# Covering a strand floor and a tryptophan rim: a minibinder worked through residue by residue

## The surface the binder covers

The target is an integrating conjugative element protein from Chromatiales bacterium; such elements are mobile DNA that can move between bacterial cells. The sequence may be one domain of it.

Target sequence: MLWLWCVPLLAGGAYQGFSAPQITFPVETPGMQAAIGVIDRELAHPPLRSIAILGADDISVQWLKINRGYLKSLGAIGIVVNVESFEQLEILRSYSSIPLIALSGAWAIEHYGVVYPVLIDARAGRLRQ

The covered surface has a greasy floor of strand residues, I51, I77, I79 and I101. Around it lie the loop residues P21 to T24, the loop residue R49, and the L103–S104 turn. Beyond that turn a helix presents A106, W107, E110, H111 and Y112. Structures and outcomes alike were computed, never measured, so whether any of these designs binds is unknown.

The binder is a 67-residue minibinder that meets the target with two helices.

Starting design: QEEENKELQKFNKELRKYKYSGDYTKEDVEKLKEKYKILKEKSKDKIVKELYDILYEFYIKPFEKNL

Here is the predicted structure of the unmutated complex.
Amino acid sequence: MLWLWCVPLLAGGAYQGFSAPQITFPVETPGMQAAIGVIDRELAHPPLRSIAILGADDISVQWLKINRGYLKSLGAIGIVVNVESFEQLEILRSYSSIPLIALSGAWAIEHYGVVYPVLIDARAGRLRQ
Amino acid sequence: QEEENKELQKFNKELRKYKYSGDYTKEDVEKLKEKYKILKEKSKDKIVKELYDILYEFYIKPFEKNL
Repeated sequence: MLWLWCVPLLAGGAYQGFSAPQITFPVETPGMQAAIGVIDRELAHPPLRSIAILGADDISVQWLKINRGYLKSLGAIGIVVNVESFEQLEILRSYSSIPLIALSGAWAIEHYGVVYPVLIDARAGRLRQ
Repeated sequence: QEEENKELQKFNKELRKYKYSGDYTKEDVEKLKEKYKILKEKSKDKIVKELYDILYEFYIKPFEKNL
């Protein structure tokens, strides 16, 4: 039994188990964390659409609530870069005026830093918390 | 929508793997460009299409520039 210690993979000679690749959770971005800070700087190359970067922490939840109207007015999308489960994501979505998608955020670190929540505000041309 | 999100997450993982290793050829970059085009075209969700563009901008463009 080549795969016994991988029981969730439903080892069988035929590999007919439905252990589909599960890439949904946890979604993690090592090096990024929630913090309260002063982030307010000009974007050299604003994207076409405003983007909110957030996690599943209490700071991110309060930020979504406080910024509900503005985020909606921008037509922003939210990217949840650290979240443990689909249930946790759905809780975040219940507080949000904008679509939230769980996606690891390594792509953002060099351009936007390691702190969330943060808004990449394409309308204002600014990165701010 | 769930299925499209899983495909997006899979592509993001692949791109991240190349970024961390730094080990890719011109051929690898061309294959990633083609995969981006296919995945974006196949997507029915406008937001997911835009997220593929973000991944292209922040991973594939720099990969090509570093060749």

In the starting model, helix 1 ran along the loops. Its K6 touched I23 and T24, L8 and N12 met L103, and K19 paired with E110. Helix 3 covered the floor with I47 and L51, placed E50 against R49, and set I54, F58 and Y59 around W107. This design was the first reference.

## Helix 1 beside S104 and E110

Step 1 was the replacement K19→F, and it ranked lower than the reference. K19, on helix 1, had formed a salt bridge with the target's E110. With F19 the model settled on no reliable placement. A likely reason is that phenylalanine has no charge to offer an acidic partner. The starting design remained the reference.

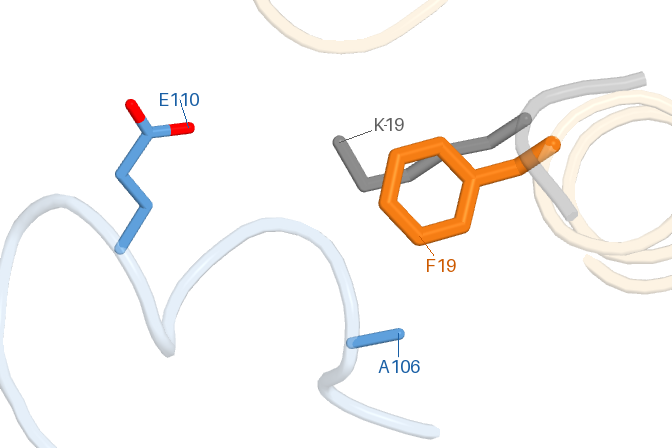
K19→F, with the old side chain in gray, the new one in orange and the target's A106 and E110 in blue. These views use one predicted model apiece and draw its polar contacts as dashes; the text goes by what most predictions agree on, which may be fewer bonds.

Step 2 made the replacement N12→D, and its predicted effect was strongly positive. N12 had rested against L103 and hydrogen-bonded to the backbone of S104. D12 kept the first contact and lost the second, while the binder's R16 now lay against S104. These contacts don't explain so large a gain; a negative charge may simply suit this spot. D12 entered the reference.

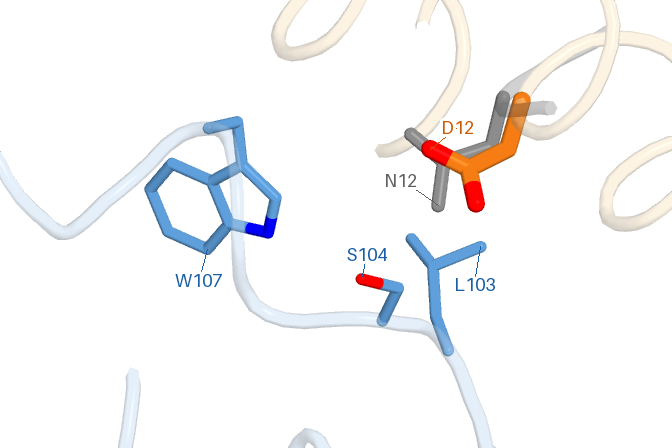
N12→D, shown with the target's L103, S104 and W107.

Step 3 tried K19→F in the D12 background, where predicted affinity decreased sharply. K19 made only light contact with E110 in this reference, yet replacing it still left the model without a dependable pose. The loss of a positive charge near an acid remains the plainest inference, though so slight a contact doesn't account for the size of the drop. The reference stayed as it was.

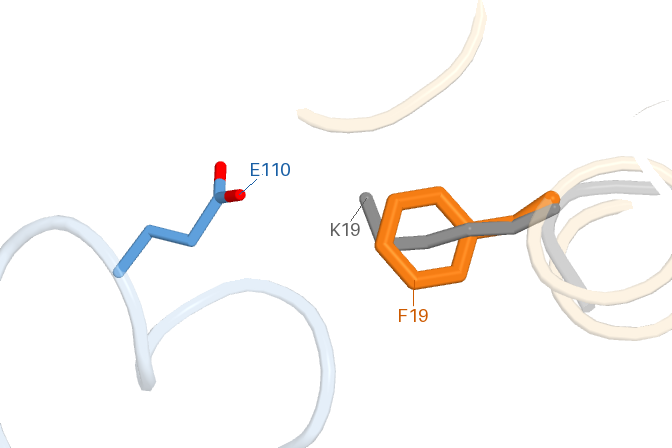
K19→F laid onto the pose of the reference, with the target's E110.

## The start of helix 1, over I23 and T24

Step 4 combined K6→Y on helix 1 with K46→G on helix 3, and the pair ranked higher. K6 had only brushed Q22 and I23, whereas Y6 lay firmly against I23 and T24. K46 had sat near the target's R49, a like charge, and G46 made no lasting contact. The added aromatic surface and the relieved repulsion could each have helped, but the step can't divide the credit. L51 lost its contact with I77. Both replacements joined the reference.

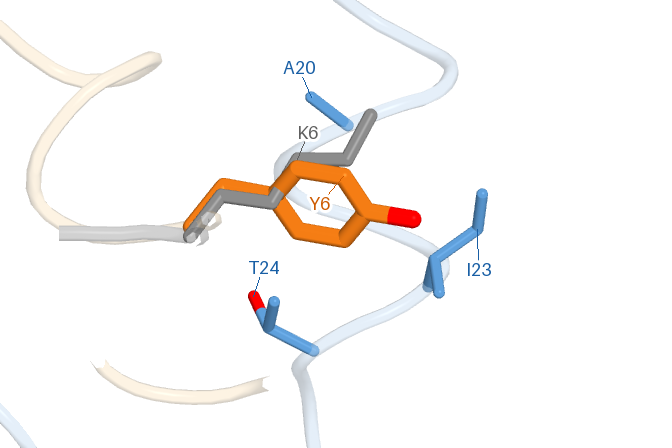
K6→Y, shown with the target's A20, I23 and T24.

Step 5 paired Q9→E with R16→M, both on helix 1, and predicted affinity fell far below the reference. Q9 had touched T24 and hydrogen-bonded to it and to the backbone of A102; R16 had lain against S104 and A106. Neither new side chain was placed with confidence. An acid may suit Q9's polar contacts less well than a neutral amide, but the two changes were not separated. The reference was kept.

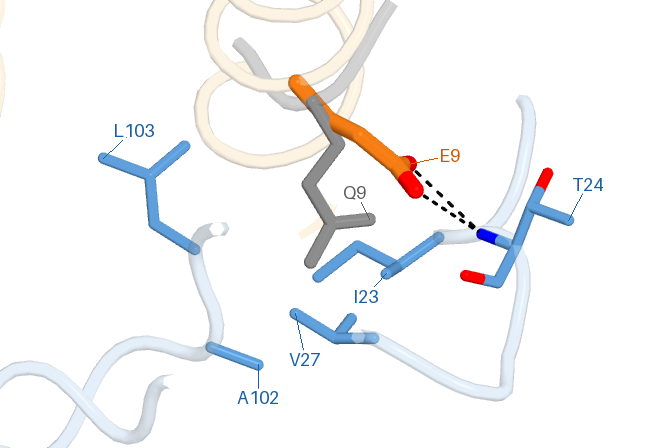
Q9→E, shown with the target's I23, T24, V27, A102 and L103.

Step 6 brought together Y6→I and D12→N, with a strongly negative predicted effect. I6 left I23 and T24 for A20. N12 kept L103 and regained the hydrogen bond to the backbone of S104, while R16 exchanged its packing against S104 for a hydrogen bond. More hydrogen bonds did not mean a better rank. The smaller, non-aromatic side chain at 6 and the lost charge at 12 are both possible causes. Y6 and D12 stayed in the reference.

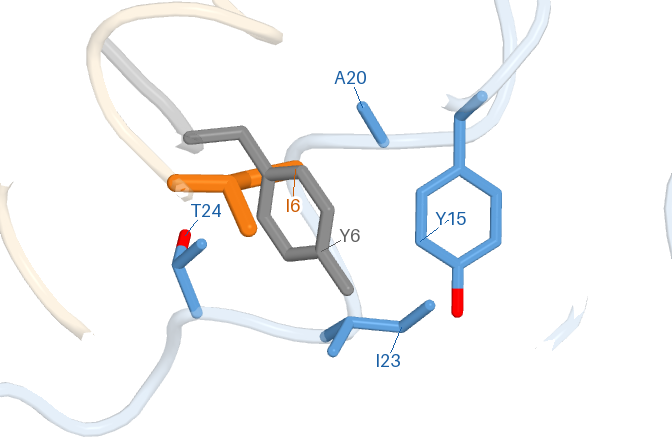
Y6→I, shown with the target's Y15, A20, I23 and T24.

Step 7 tested K19→F against the reference that now held Y6, D12 and G46; it ranked far lower. K19 had paired with E110 here, while F19 found no lasting contact and the binder took up a different pose. Loss of the charge pair is again the simplest inference. K19 was retained.

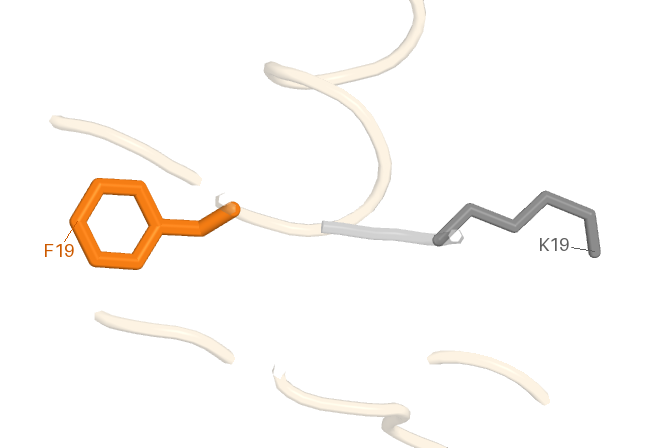
K19→F, with the old binder laid onto the new pose and no target residue close enough to be drawn.

Step 8 joined Y6→R to L8→F, and predicted affinity decreased greatly. Y6 had covered I23 and T24, and L8 had met L103. The model gave neither replacement a trustworthy position. The bulkier phenylalanine may not fit where leucine did, but arginine changed at the same time, so the cause is open. The reference did not change.

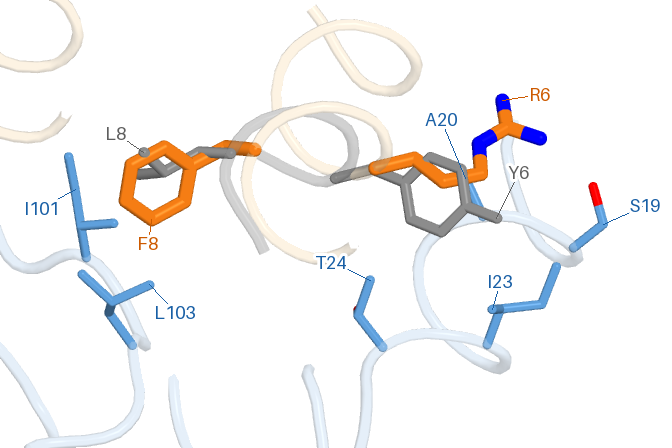
Y6→R and L8→F laid onto the pose of the reference, with the target's S19, A20, I23, T24, I101 and L103.

## Helix 3 over R49 and the strand floor

Step 9 was the replacement E50→R on helix 3, and its predicted effect was negative. E50 had lain against the target's R49 and formed a salt bridge with it; R50 touched I77 instead. Placing a positive charge where an acid had faced R49 probably cost more than the new contact returned. On helix 1, N5 gained I23 and Y6 gained P21 and Q22, but E2 lost F86, Y6 lost T24, and Q9 lost its hydrogen bond to the backbone of A102. E50 was kept.

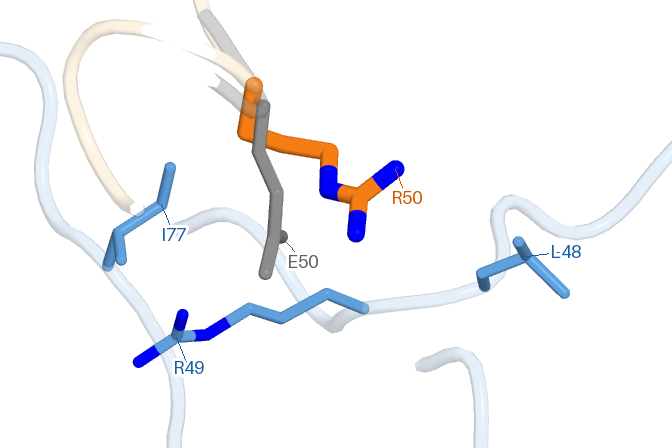
E50→R, shown with the target's L48, R49 and I77.

Step 10 set E50→R beside L51→Q, and the pair ranked far below the reference. E50 had paired with R49, and L51 had rested on I79 and I101. No firm pose emerged. Since E50→R alone had brought a smaller drop, the polar Q51 over a greasy floor probably added to the harm. The reference held.

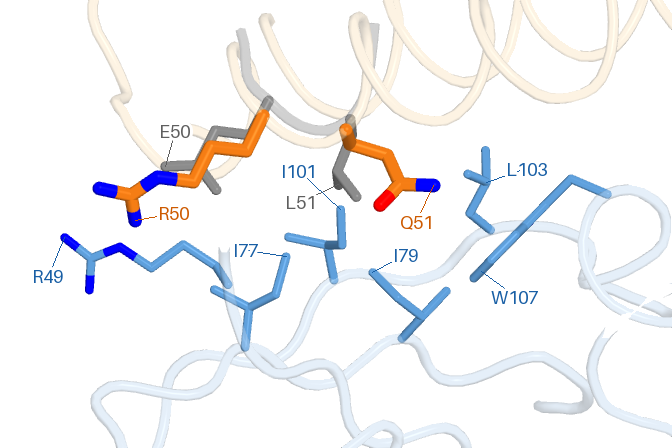
L51→Q and E50→R, shown with the target's R49, I77, I79, I101, L103 and W107.

Step 11 returned to helix 1 with D12→Q, and predicted affinity decreased by a large margin. D12 had touched only L103; Q12 touched L103 and S104 and hydrogen-bonded to the backbone of S104. Q9 also gained a hydrogen bond to the backbone of T24, while Y6 lost T24 and R16 lost S104. The local contacts improved, so they can't explain the fall; the missing negative charge might. D12 stayed.

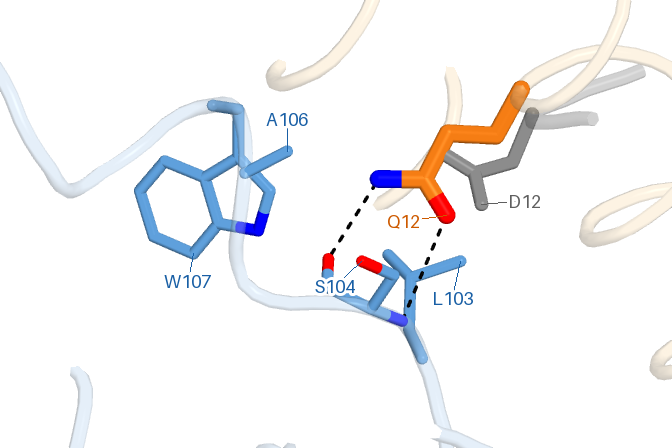
D12→Q, shown with the target's L103, S104, A106 and W107.

Step 12 made E50→K and L51→H together, to a strongly negative predicted effect. The salt bridge to R49 and the leucine on I79 and I101 were both replaced, and the model could not place the result reliably. Like charge near R49 and a polar ring over isoleucines are both plausible faults, not separated here. The reference was unchanged.

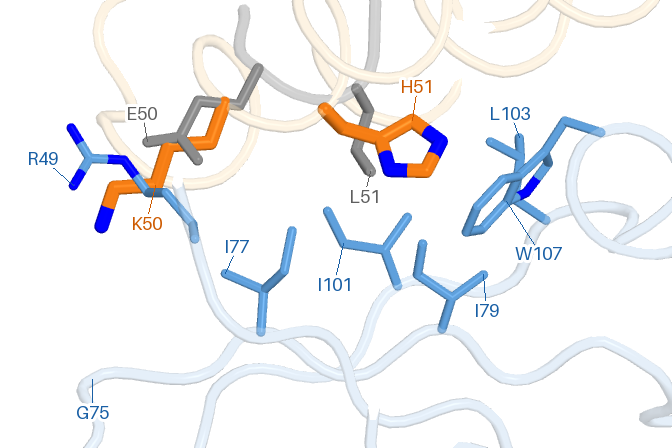
L51→H and E50→K, shown with the target's R49, G75, I77, I79, I101, L103 and W107.

## From L103 to the W107 rim

Step 13 coupled L8→R with R16→Y on helix 1, and the design ranked far lower. L8 had met L103, and R16 had lain against S104 and A106; afterwards neither position was modelled with confidence. A charged side chain is a poor match for L103, which may be part of the reason. Both original residues stayed.

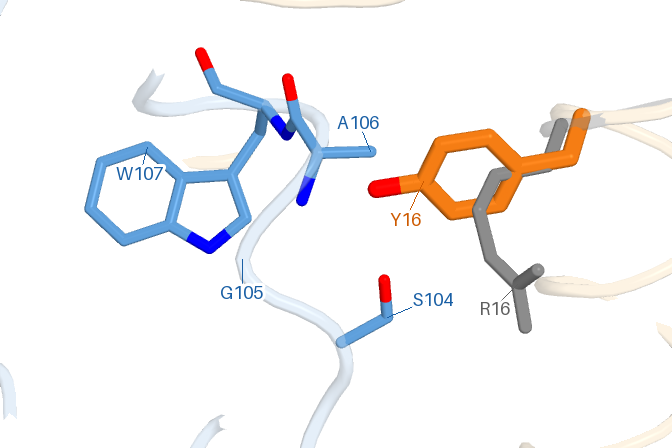
R16→Y laid onto the pose of the reference, with the target's S104, G105, A106 and W107.

Step 14 was F58→L on helix 3, and predicted affinity dropped steeply. F58 had spanned W107, H111 and Y112, and with L58 the pose was no longer dependable. Leucine is smaller and lacks the aromatic ring that suits this cluster of rings, a likely reason for the loss. F58 was kept.

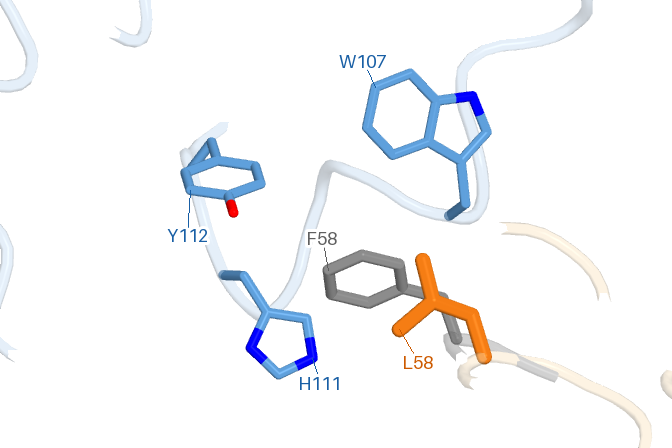
F58→L, shown with the target's W107, H111 and Y112.

Step 15 replaced L8→I, and the predicted effect was strongly negative. L8 had rested on L103, which I8 scarcely reached, and I47 on helix 3 lost I101. The two side chains are equally greasy, so the difference in branching is the probable cause. L8 remained in the reference.

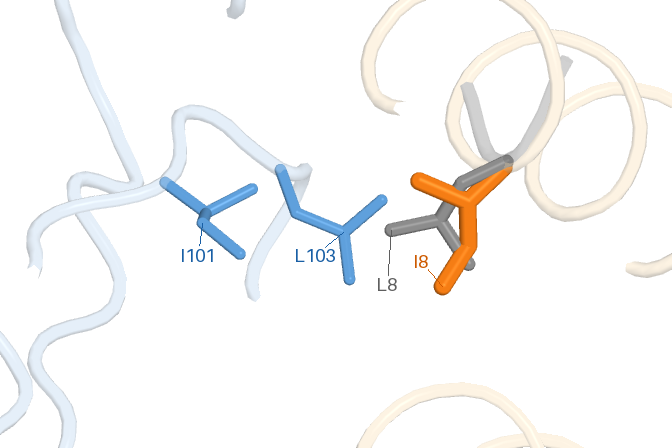
L8→I, shown with the target's I101 and L103.

Step 16 took Y6→K and R16→A together, and predicted affinity was essentially unchanged. K6 kept T24 but lost I23, and A16 barely met S104. Meanwhile D12 gained packing and a backbone hydrogen bond at S104, K13 gained T24, and I47 lost I101. Gains and losses may have balanced. With no advantage shown, the reference kept Y6 and R16.

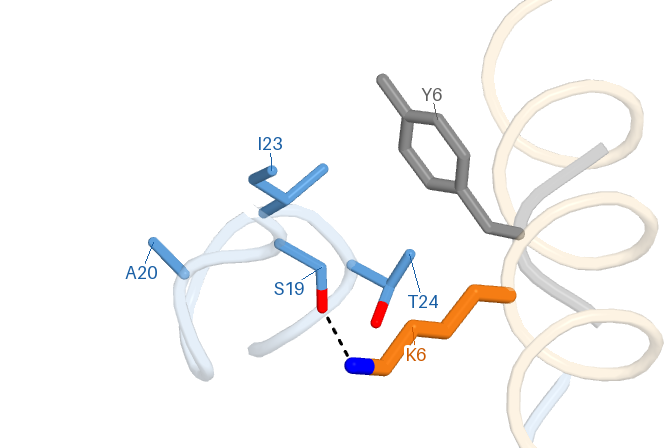
Y6→K, shown with the target's S19, A20, I23 and T24.

Step 17 introduced E2→K and N5→Y near the start of helix 1, and the pair ranked higher. E2 had touched F86 and paired with the target's R93; K2 only grazed P21 and Q22. N5 had made slight contact with R93 and I101, while Y5 lay squarely on I101. Y6 gained Q22 but lost T24, L8 lost L103, and Q9 exchanged the backbone of A102 for I23 and the backbone of T24. Aromatic surface on I101 may have helped, though the pair was not split. K2 and Y5 entered the reference.

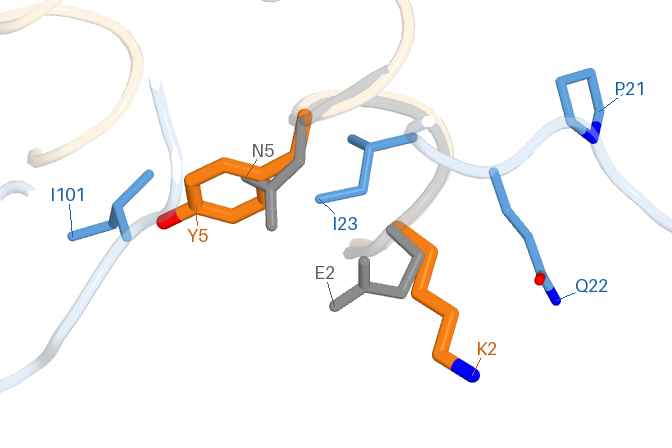
E2→K and N5→Y, with the old binder laid onto the new pose and the target's P21, Q22, I23 and I101.

Step 18 combined K2→E with F58→V, and predicted affinity decreased greatly. E2 rested on Q22, but V58 kept only W107 of the three residues F58 had covered, and R16 lost S104. Valine's smaller, non-aromatic side chain is the likelier cause, in line with F58→L, though K2→E may have contributed. K2 and F58 were kept.

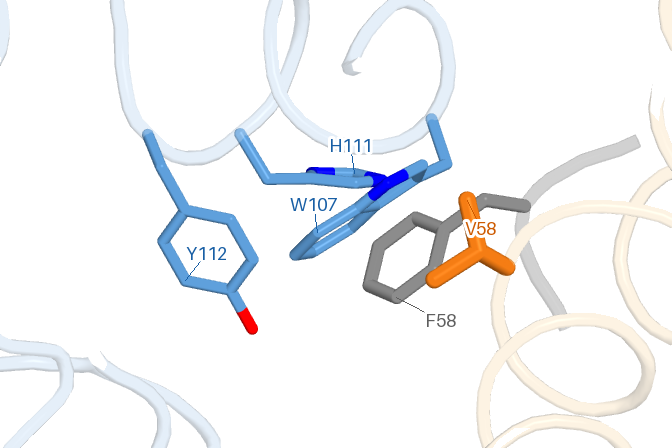
F58→V, shown with the target's W107, H111 and Y112.

The reference from step 17 therefore stood as the best design overall, predicted to rank far above the start.

Final design: QKEEYYELQKFDKELRKYKYSGDYTKEDVEKLKEKYKILKEKSKDGIVKELYDILYEFYIKPFEKNL

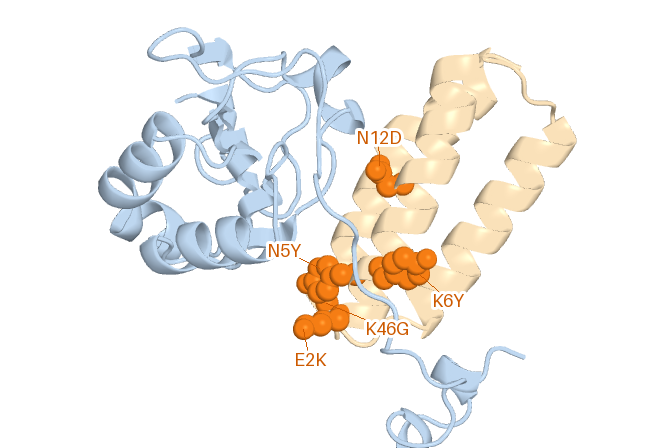
The whole final complex, with the target in pale blue, the binder in pale orange and the side chains that differ from the start as orange spheres.

## What this target wants from a binder

The predictions favor a greasy helix 3 with an aromatic end. Position 58 needs a large aromatic side chain against W107, H111 and Y112; leucine alone lost heavily, and valine did so in a pair. Position 51 appears to need a greasy residue over I79 and I101, since both polar substitutes failed, though always beside a change at 50. I47, I54 and Y59 also line this face but were never varied.

Charge matters at the edges. Position 50 favors an acid facing R49, and position 19 favors lysine near E110 over phenylalanine, which lost in three backgrounds. Position 12 favors aspartate over neutral amides, even when those add hydrogen bonds, for reasons the contacts leave open.

On helix 1, position 8 favors leucine: isoleucine alone lost heavily, although the final model no longer shows L8 against L103. Tyrosines at 5 and 6 accompanied gains, but neither was tested alone, and lysine at 6 with alanine at 16 ranked about the same. What to avoid is clearer: positive charge facing R49, polar groups over the isoleucine floor, and a shrunken side chain beside W107.